User: The target is prefoldin subunit 6 from Wallemia: MDTEYQQLTQNLDNLVEVRQKLQVQFNENNQVKDEFNKLTPNNTIYKLVGPALVEQDQHESKLNVEKRLDFIKSEIDRTESEIESGQKTIQSIQQSISQQTQQESTE

The starting nanobody is: QLQLVESGGGLVQAGGSMRLSCAASGFSNPDGMGWHRQAPGKQRELVAKIIDDGTDQDDSVKGRFTISRDNTKNTVYLQMNSLKVEDTAVYYCAALRMLGDYLFGYWGQGTQVTVSS

The predicted pose of the binder on its target:
């Protein structure tokens, strides 16, 4: 009884943690996108590839960051849907327990 | 706007001293700052750098140039002592900012330093 409820609440807590980590990733990559929007052609950008800094094309890099943001957003949306479903399941269980407890008390 | 603005350049006699300043505006914590110089007909070369999660200031020119940083103002300084005619160049401030897996490089417009004999 309490074990099933505990497993459901633990899974919901895990989903919330995943969603929060995704939000941090989104915020970080959004800062990167905002930085690309501020660049001029005289600015340089690099990426660490193994031990080397490799110069990157500004336009291509911005497009890659935008694609990464789109992916992260879709993952957040999916996780939020799972959280909503889990919340509804827990609420249904809570209602069933309250109804059963009320019946036992009037017995 | 993200900008690096150099100041303090000009004409100085050999053996003299000069202090360059570089203010970063629109930056909220550059990961590194430094100075490069370019003499006529030569390639731009690194002079001094400071990279900061700690106090790493050992890129100063030994005995003559010292780099320092005021973190509260996002300003870097280059103290140049015992100047030589060979130090004549345009001095450029540079800043590095790491965001995610990208390293962004910024340059100032440069300030002329002329050392006369």
């Amino acid at each position: 009884m309490d074990t099933e409820y505990q497993q459901l609440t633990q899974n919901l807590d895990n989903l919330v943690e995943v969603r929060q980590k995704l939000q941090v990733q989104f915020n970080e990559n959004n800062q990167v996108k905002d930085e690309f929007n501020k660049l001029t052609p005289n600015n340089t950008i690099y990426k660490l590839v193994g031990p080397a800094l490799v110069e990157q094309d500004q336009h291509e890099s911005k497009l890659n960051v935008e694609k990464r943001l789109d992916f992260i957003k879709s993952e957040i949306d999916r996780t939020e849907s799972e959280i909503e479903s889990g919340q509804k399941t827990i609420q249904s269980i809570q209602q069933s327990i309250s109804q059963q407890t009320q019946q036992e008390s009037t017995e | 706007q993200l900008q690096l603005v150099e100041s303090g350049g000009g004409l100085v006699q050999a053996g003299g001293s000069m202090r360059l300043s570089c203010a970063a505006s629109g930056f909220s914590n550059p990961d590194g700052m430094g100075w490069h110089r370019q003499a006529p007909g030569k390639q731009r070369e690194l002079v001094a750098k400071i990279i900061d999660d700690g106090t790493d200031q050992d890129d100063s020119v030994k005995g003559r140039f010292t780099i320092s940083r005021d973190n509260t103002k996002n300003t870097v300084y280059l103290q140049m002592n015992s100047l030589k005619v060979e130090d004549t160049a345009v001095y450029y401030c540079a800043a590095l900012r790491m965001l995610g897996d990208y390293l962004f490089g910024y340059w100032g417009q440069g300030t002329q330093v002329t050392v006369s004999s």

All structures and binding changes here are computed predictions, unconfirmed by measurement.

Does changing the binder's tyrosine 106 to phenylalanine disrupt association?

Expert: Yes, predicted association weakens. Tyr106, in CDR3, hydrogen-bonds to target Glu35 and rests against Asn43. Phenylalanine lacks the hydroxyl and only grazes both, suggesting that the bond matters. The start remains the parent sequence, the best so far, on which each step builds.

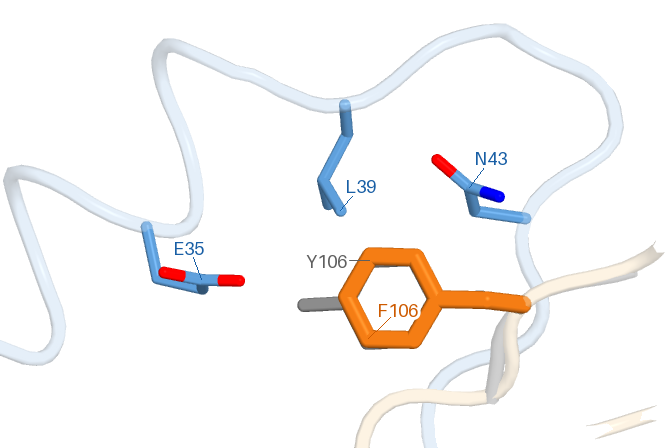
Tyrosine 106 (gray) to phenylalanine (orange), with target Glu35, Leu39 and Asn43 (blue). Dashes in these pictures mark polar contacts in a single prediction; only those that persist from model to model count as bonds in the text.

User: True or false: changing aspartate 101 to threonine, phenylalanine 104 to asparagine and glycine 105 to aspartate weakens binding.

Expert: True, predicted binding is far weaker, with no reliable pose. The parent sequence's Asp101 forms salt bridges with target Lys47 and Arg68, while its Phe104 lies against target Glu35, Phe36, Leu39 and Ile45. Losing both charge pairing and hydrophobic cover may be responsible.

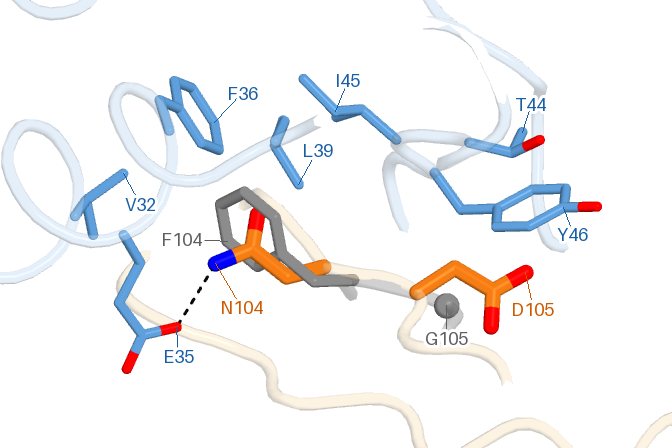
Phenylalanine 104 to asparagine and glycine 105 to aspartate, near target Phe36, Leu39 and Thr44.

User: Does isoleucine 51 to tyrosine lose or gain affinity?

Expert: Neither; predicted affinity is about the same. This CDR2 position makes no lasting target contact with either residue, and Ile51 stays.

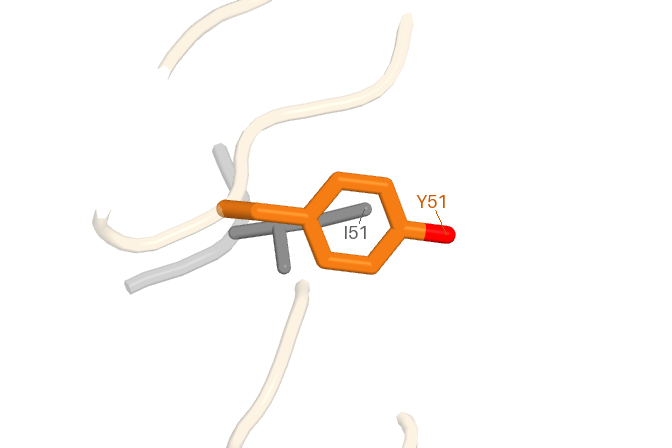
Isoleucine 51 to tyrosine, with no target residue close enough to show.

User: Do arginine 97 to lysine, leucine 99 to lysine and phenylalanine 104 to histidine disrupt association?

Expert: Yes, predicted association suffers greatly. Originally, binder Arg97 pairs with target Glu35, which binder Leu99 and Phe104 also touch. The variant cannot be placed confidently, so lost hydrophobic packing is only a possible cause.

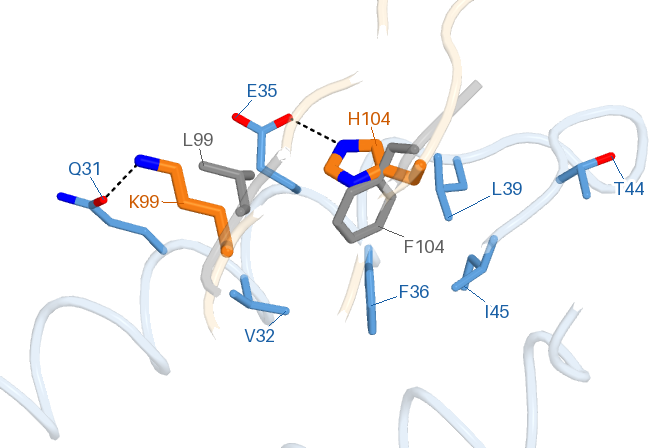
Phenylalanine 104 to histidine and leucine 99 to lysine, near target Val32, Glu35 and Phe36.

User: True or false: leucine 99 to aspartate, tyrosine 102 to phenylalanine and tyrosine 106 to lysine weaken binding.

Expert: True, modelled binding is much poorer, and the pose is uncertain. Binder Tyr102 normally nestles among target Val32, Phe36, Ser61 and Val65. Both tyrosine hydroxyls disappear, and the new aspartate may repel target Glu35.

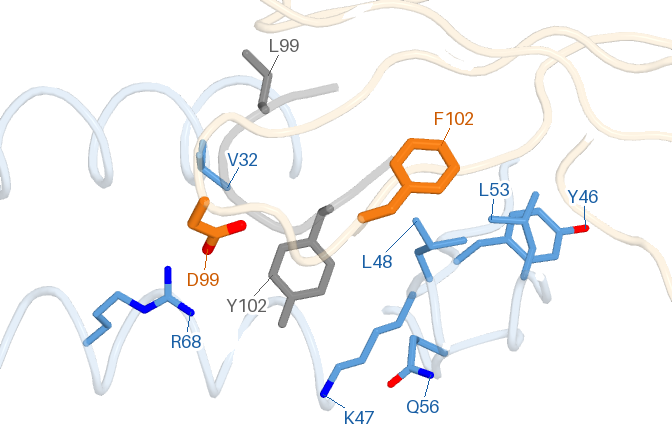
Tyrosine 102 to phenylalanine and leucine 99 to aspartate, near target Val32, Lys47 and Leu48.

User: Is affinity lost or gained with aspartate 101 to tyrosine, leucine 103 to serine and glycine 105 to serine?

Expert: Predicted affinity drops. The serines preserve backbone hydrogen bonds to target Tyr46 and Thr44, and the tyrosine adds one to target Leu48. That apparently cannot offset losing the salt bridges at 101 and the packing against target Leu53.

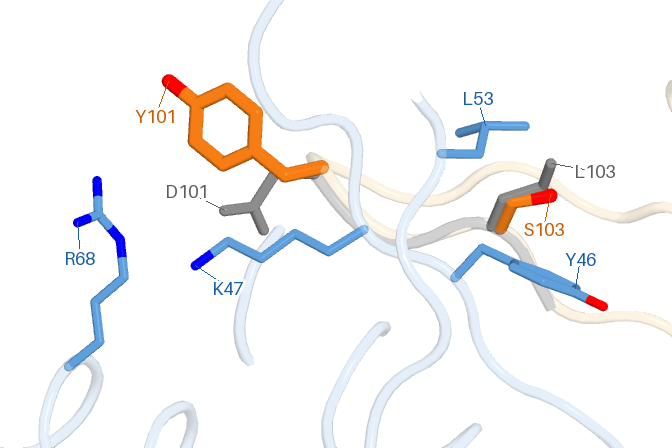
Leucine 103 to serine and aspartate 101 to tyrosine, near target Lys47, Leu53 and Arg68.

User: Does tyrosine 106 to leucine disrupt association?

Expert: Yes, predicted association falls sharply, leaving no trustworthy pose. Leucine cannot hydrogen-bond to target Glu35 through its side chain, and since phenylalanine costs less, the aromatic ring probably contributes too.

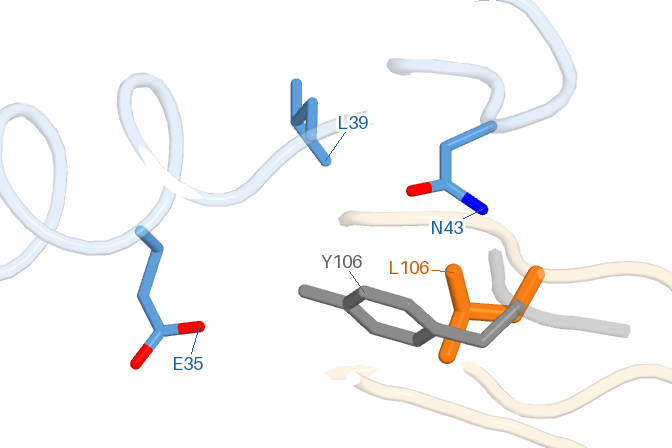
Tyrosine 106 to leucine, near target Glu35, Leu39 and Asn43.

User: True or false: glycine 54 to threonine, methionine 98 to arginine and leucine 103 to alanine weaken binding.

Expert: False; predicted binding improves, and this becomes the parent sequence. Binder Ala103 keeps the backbone bond to target Tyr46 and now leans on that residue instead of Leu53. Binder Leu96 also meets Tyr46, and binder Asp101 gains a backbone bond to target Leu48. The new Arg98 only brushes Leu48, and Thr54 has no lasting contact. A smaller side chain at 103 may let CDR3 settle along the target's strand, though no replacement is isolated.

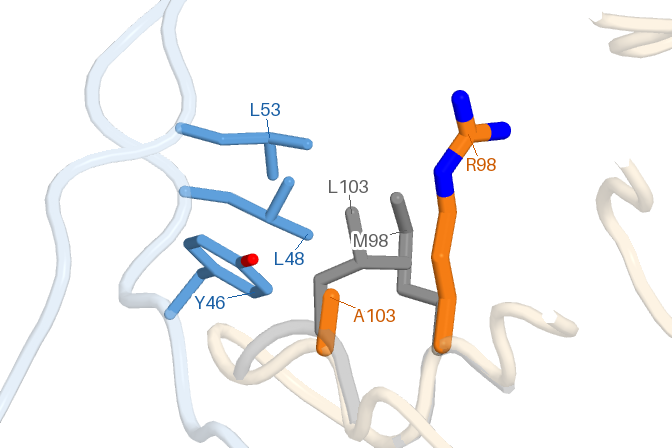
Leucine 103 to alanine and methionine 98 to arginine, near target Tyr46, Leu48 and Leu53.

User: Is affinity lost or gained with aspartate 101 to tyrosine, tyrosine 102 to phenylalanine and tyrosine 106 to arginine?

Expert: A large loss is predicted, without a dependable pose. Removing the groups that bond with target Arg68 and Glu35 is a plausible cause.

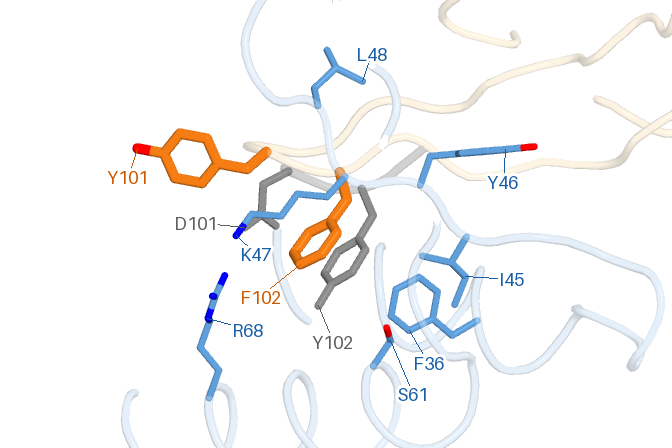
Tyrosine 102 to phenylalanine and aspartate 101 to tyrosine, near target Phe36, Lys47 and Arg68.

User: Do tyrosine 102 to tryptophan, alanine 103 to valine and tyrosine 106 to leucine disrupt association?

Expert: Yes, modelled association weakens. The tryptophan reaches target Val32, Lys47 and Gln56, and the valine reaches target Leu53. However, the hydrogen bond to target Glu35 and the salt bridge to Arg68 vanish, which seems to outweigh the added packing.

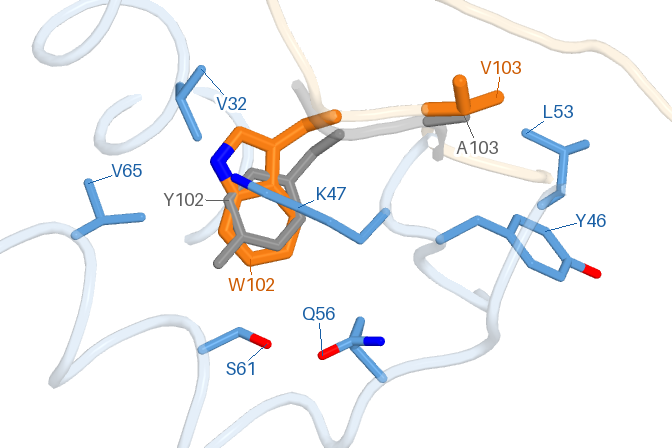
Tyrosine 102 to tryptophan and alanine 103 to valine, near target Val32, Leu53 and Gln56.

User: True or false: phenylalanine 104 to valine weakens binding.

Expert: False; it is predicted to bind better, and Val104 joins the parent sequence. Valine still touches target Phe36 and Leu39 but gives up Glu35 and Ile45, while binder Tyr102 trades target Ser61 for Lys47. A compact, beta-branched hydrophobic residue may better suit this strand-like stretch.

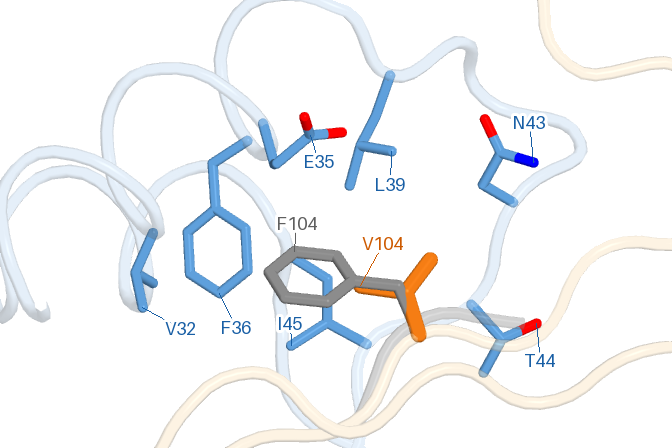
Phenylalanine 104 to valine, near target Phe36, Leu39 and Ile45.

User: Is affinity lost or gained with asparagine 29 to glycine and glycine 105 to glutamate?

Expert: Predicted affinity rises, and both replacements carry forward. Binder Glu105 retains the backbone bond to target Thr44, adds one to Asn43, and both hydrogen-bonds to and lies against Tyr46, although binder Tyr106 slips off Asn43. Binder position 29, in CDR1, has no stable contact either way, so 105 is the likelier contributor.

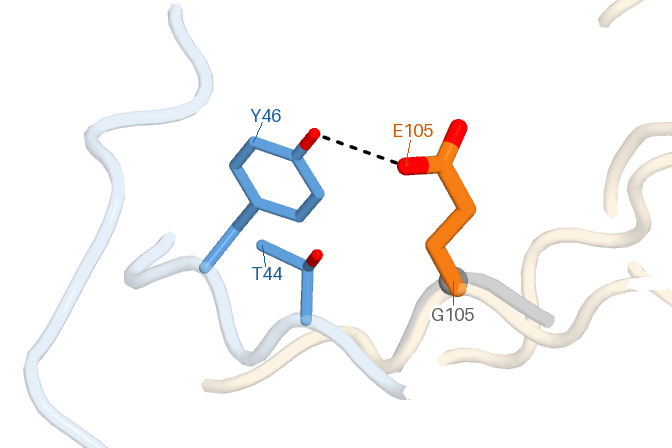
Glycine 105 to glutamate, near target Thr44 and Tyr46.

User: Do glycine 32 to threonine, glycine 100 to leucine and glutamate 105 to leucine disrupt association?

Expert: No, predicted association is promoted, and all three enter the parent sequence. Where Gly100 hardly met the target, Leu100 covers the target's helical Glu28, Asn29 and Val32. Binder Leu105 keeps the backbone bonds and the packing on target Tyr46, so glutamate's side-chain hydrogen bond looks dispensable. Binder Thr32 makes no steady contact. The added helix coverage may explain the gain.

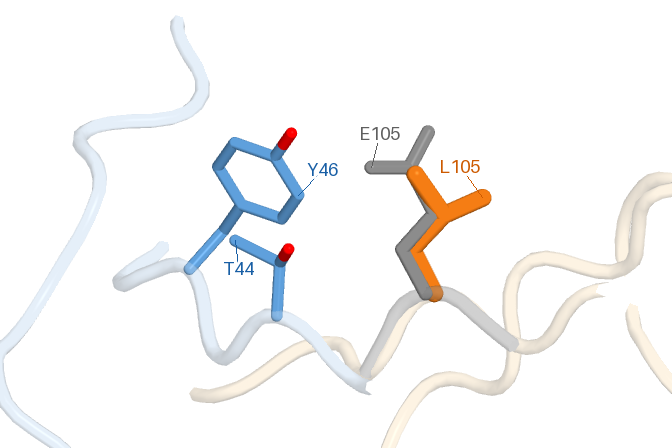
Glutamate 105 to leucine, near target Thr44 and Tyr46.

User: True or false: leucine 96 to glycine, aspartate 101 to tryptophan and leucine 105 to lysine weaken binding.

Expert: True, computed binding is far weaker. The tryptophan touches target Lys47 and Arg68 but cannot pair with their charges. The lysine loses the bond to target Asn43, and the glycine loses light contact with target Tyr46 and Leu53. Any of these could contribute.

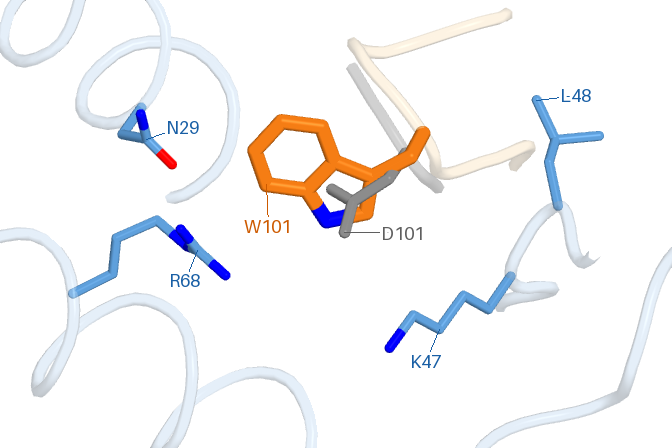
Aspartate 101 to tryptophan, near target Lys47, Leu48 and Arg68.

User: Is affinity lost or gained with tyrosine 102 to glutamine, alanine 103 to serine and tyrosine 106 to histidine?

Expert: Predicted affinity falls steeply. The serine keeps its backbone bond, but the glutamine misses target Val65 and the histidine lacks the bond to target Glu35. The salt bridge to target Lys47 also goes, suggesting that the loop is less well anchored.

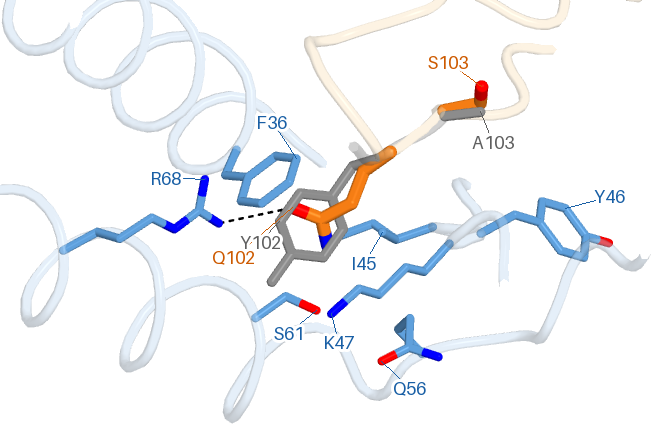
Tyrosine 102 to glutamine and alanine 103 to serine, near target Phe36, Tyr46 and Lys47.

User: Do tyrosine 102 to tryptophan, alanine 103 to leucine and valine 104 to tryptophan disrupt association?

Expert: Yes, severe disruption is predicted. The larger residues add contacts, including target Gln56 and Leu53, but binder positions 104, 98 and 99 let go of target Leu39, Leu48 and Glu35, respectively. Crowding is possible, though the contacts alone do not explain so large a loss.

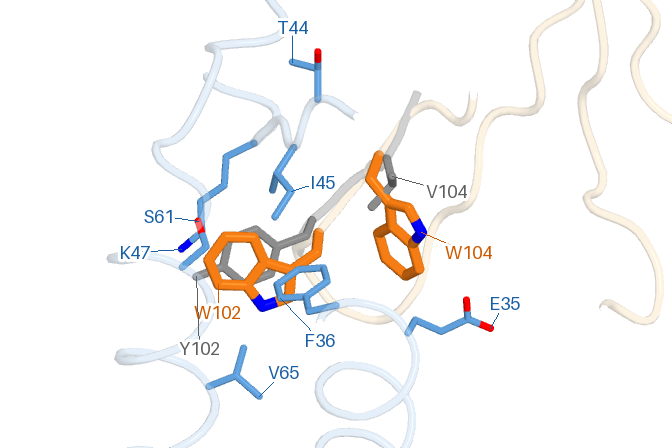
Tyrosine 102 to tryptophan and valine 104 to tryptophan, near target Glu35, Phe36 and Val65.

User: Which design is best overall?

Expert: The parent sequence from the step that introduces Leu100, which is predicted to bind far better than the start. It carries Gly29, Thr32, Thr54, Arg98, Leu100, Ala103, Val104 and Leu105.

Its sequence is: QLQLVESGGGLVQAGGSMRLSCAASGFSGPDTMGWHRQAPGKQRELVAKIIDDTTDQDDSVKGRFTISRDNTKNTVYLQMNSLKVEDTAVYYCAALRRLLDYAVLYWGQGTQVTVSS

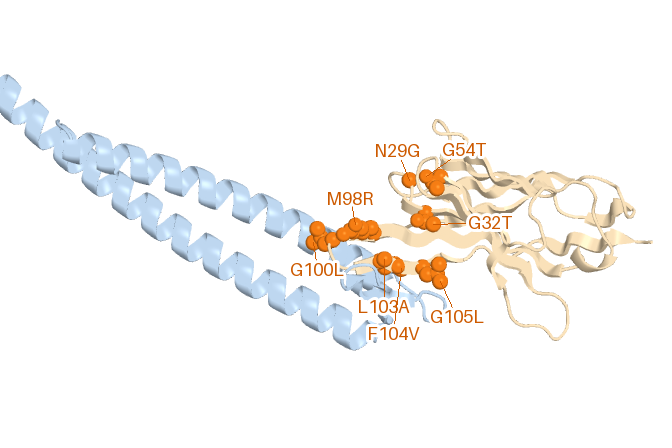
The final complex, with the target pale blue, the binder pale orange and side chains that differ from the start as orange spheres.

User: What does this target want from a binder?

Expert: The predictions favor a CDR3 that runs along the target's strand, with backbone bonds from binder positions 101, 103 and 105 to target Leu48, Tyr46 and Thr44. Polar anchors accompany it: binder Asp101 for target Lys47 and Arg68, and binder Arg97 and Tyr106 for target Glu35.

For packing, they favor leucines at 99 and 100 against the target's helix, tyrosine at 102, small alanine at 103, compact valine at 104, and a side chain at 105 that lies on target Tyr46. Of these choices, only Val104 and Tyr106 are supported by single replacements; the rest are inferred from combinations.

The predictions argue against removing the negative charge at 101, replacing Tyr106, making 104 polar, or enlarging 102 through 104 together.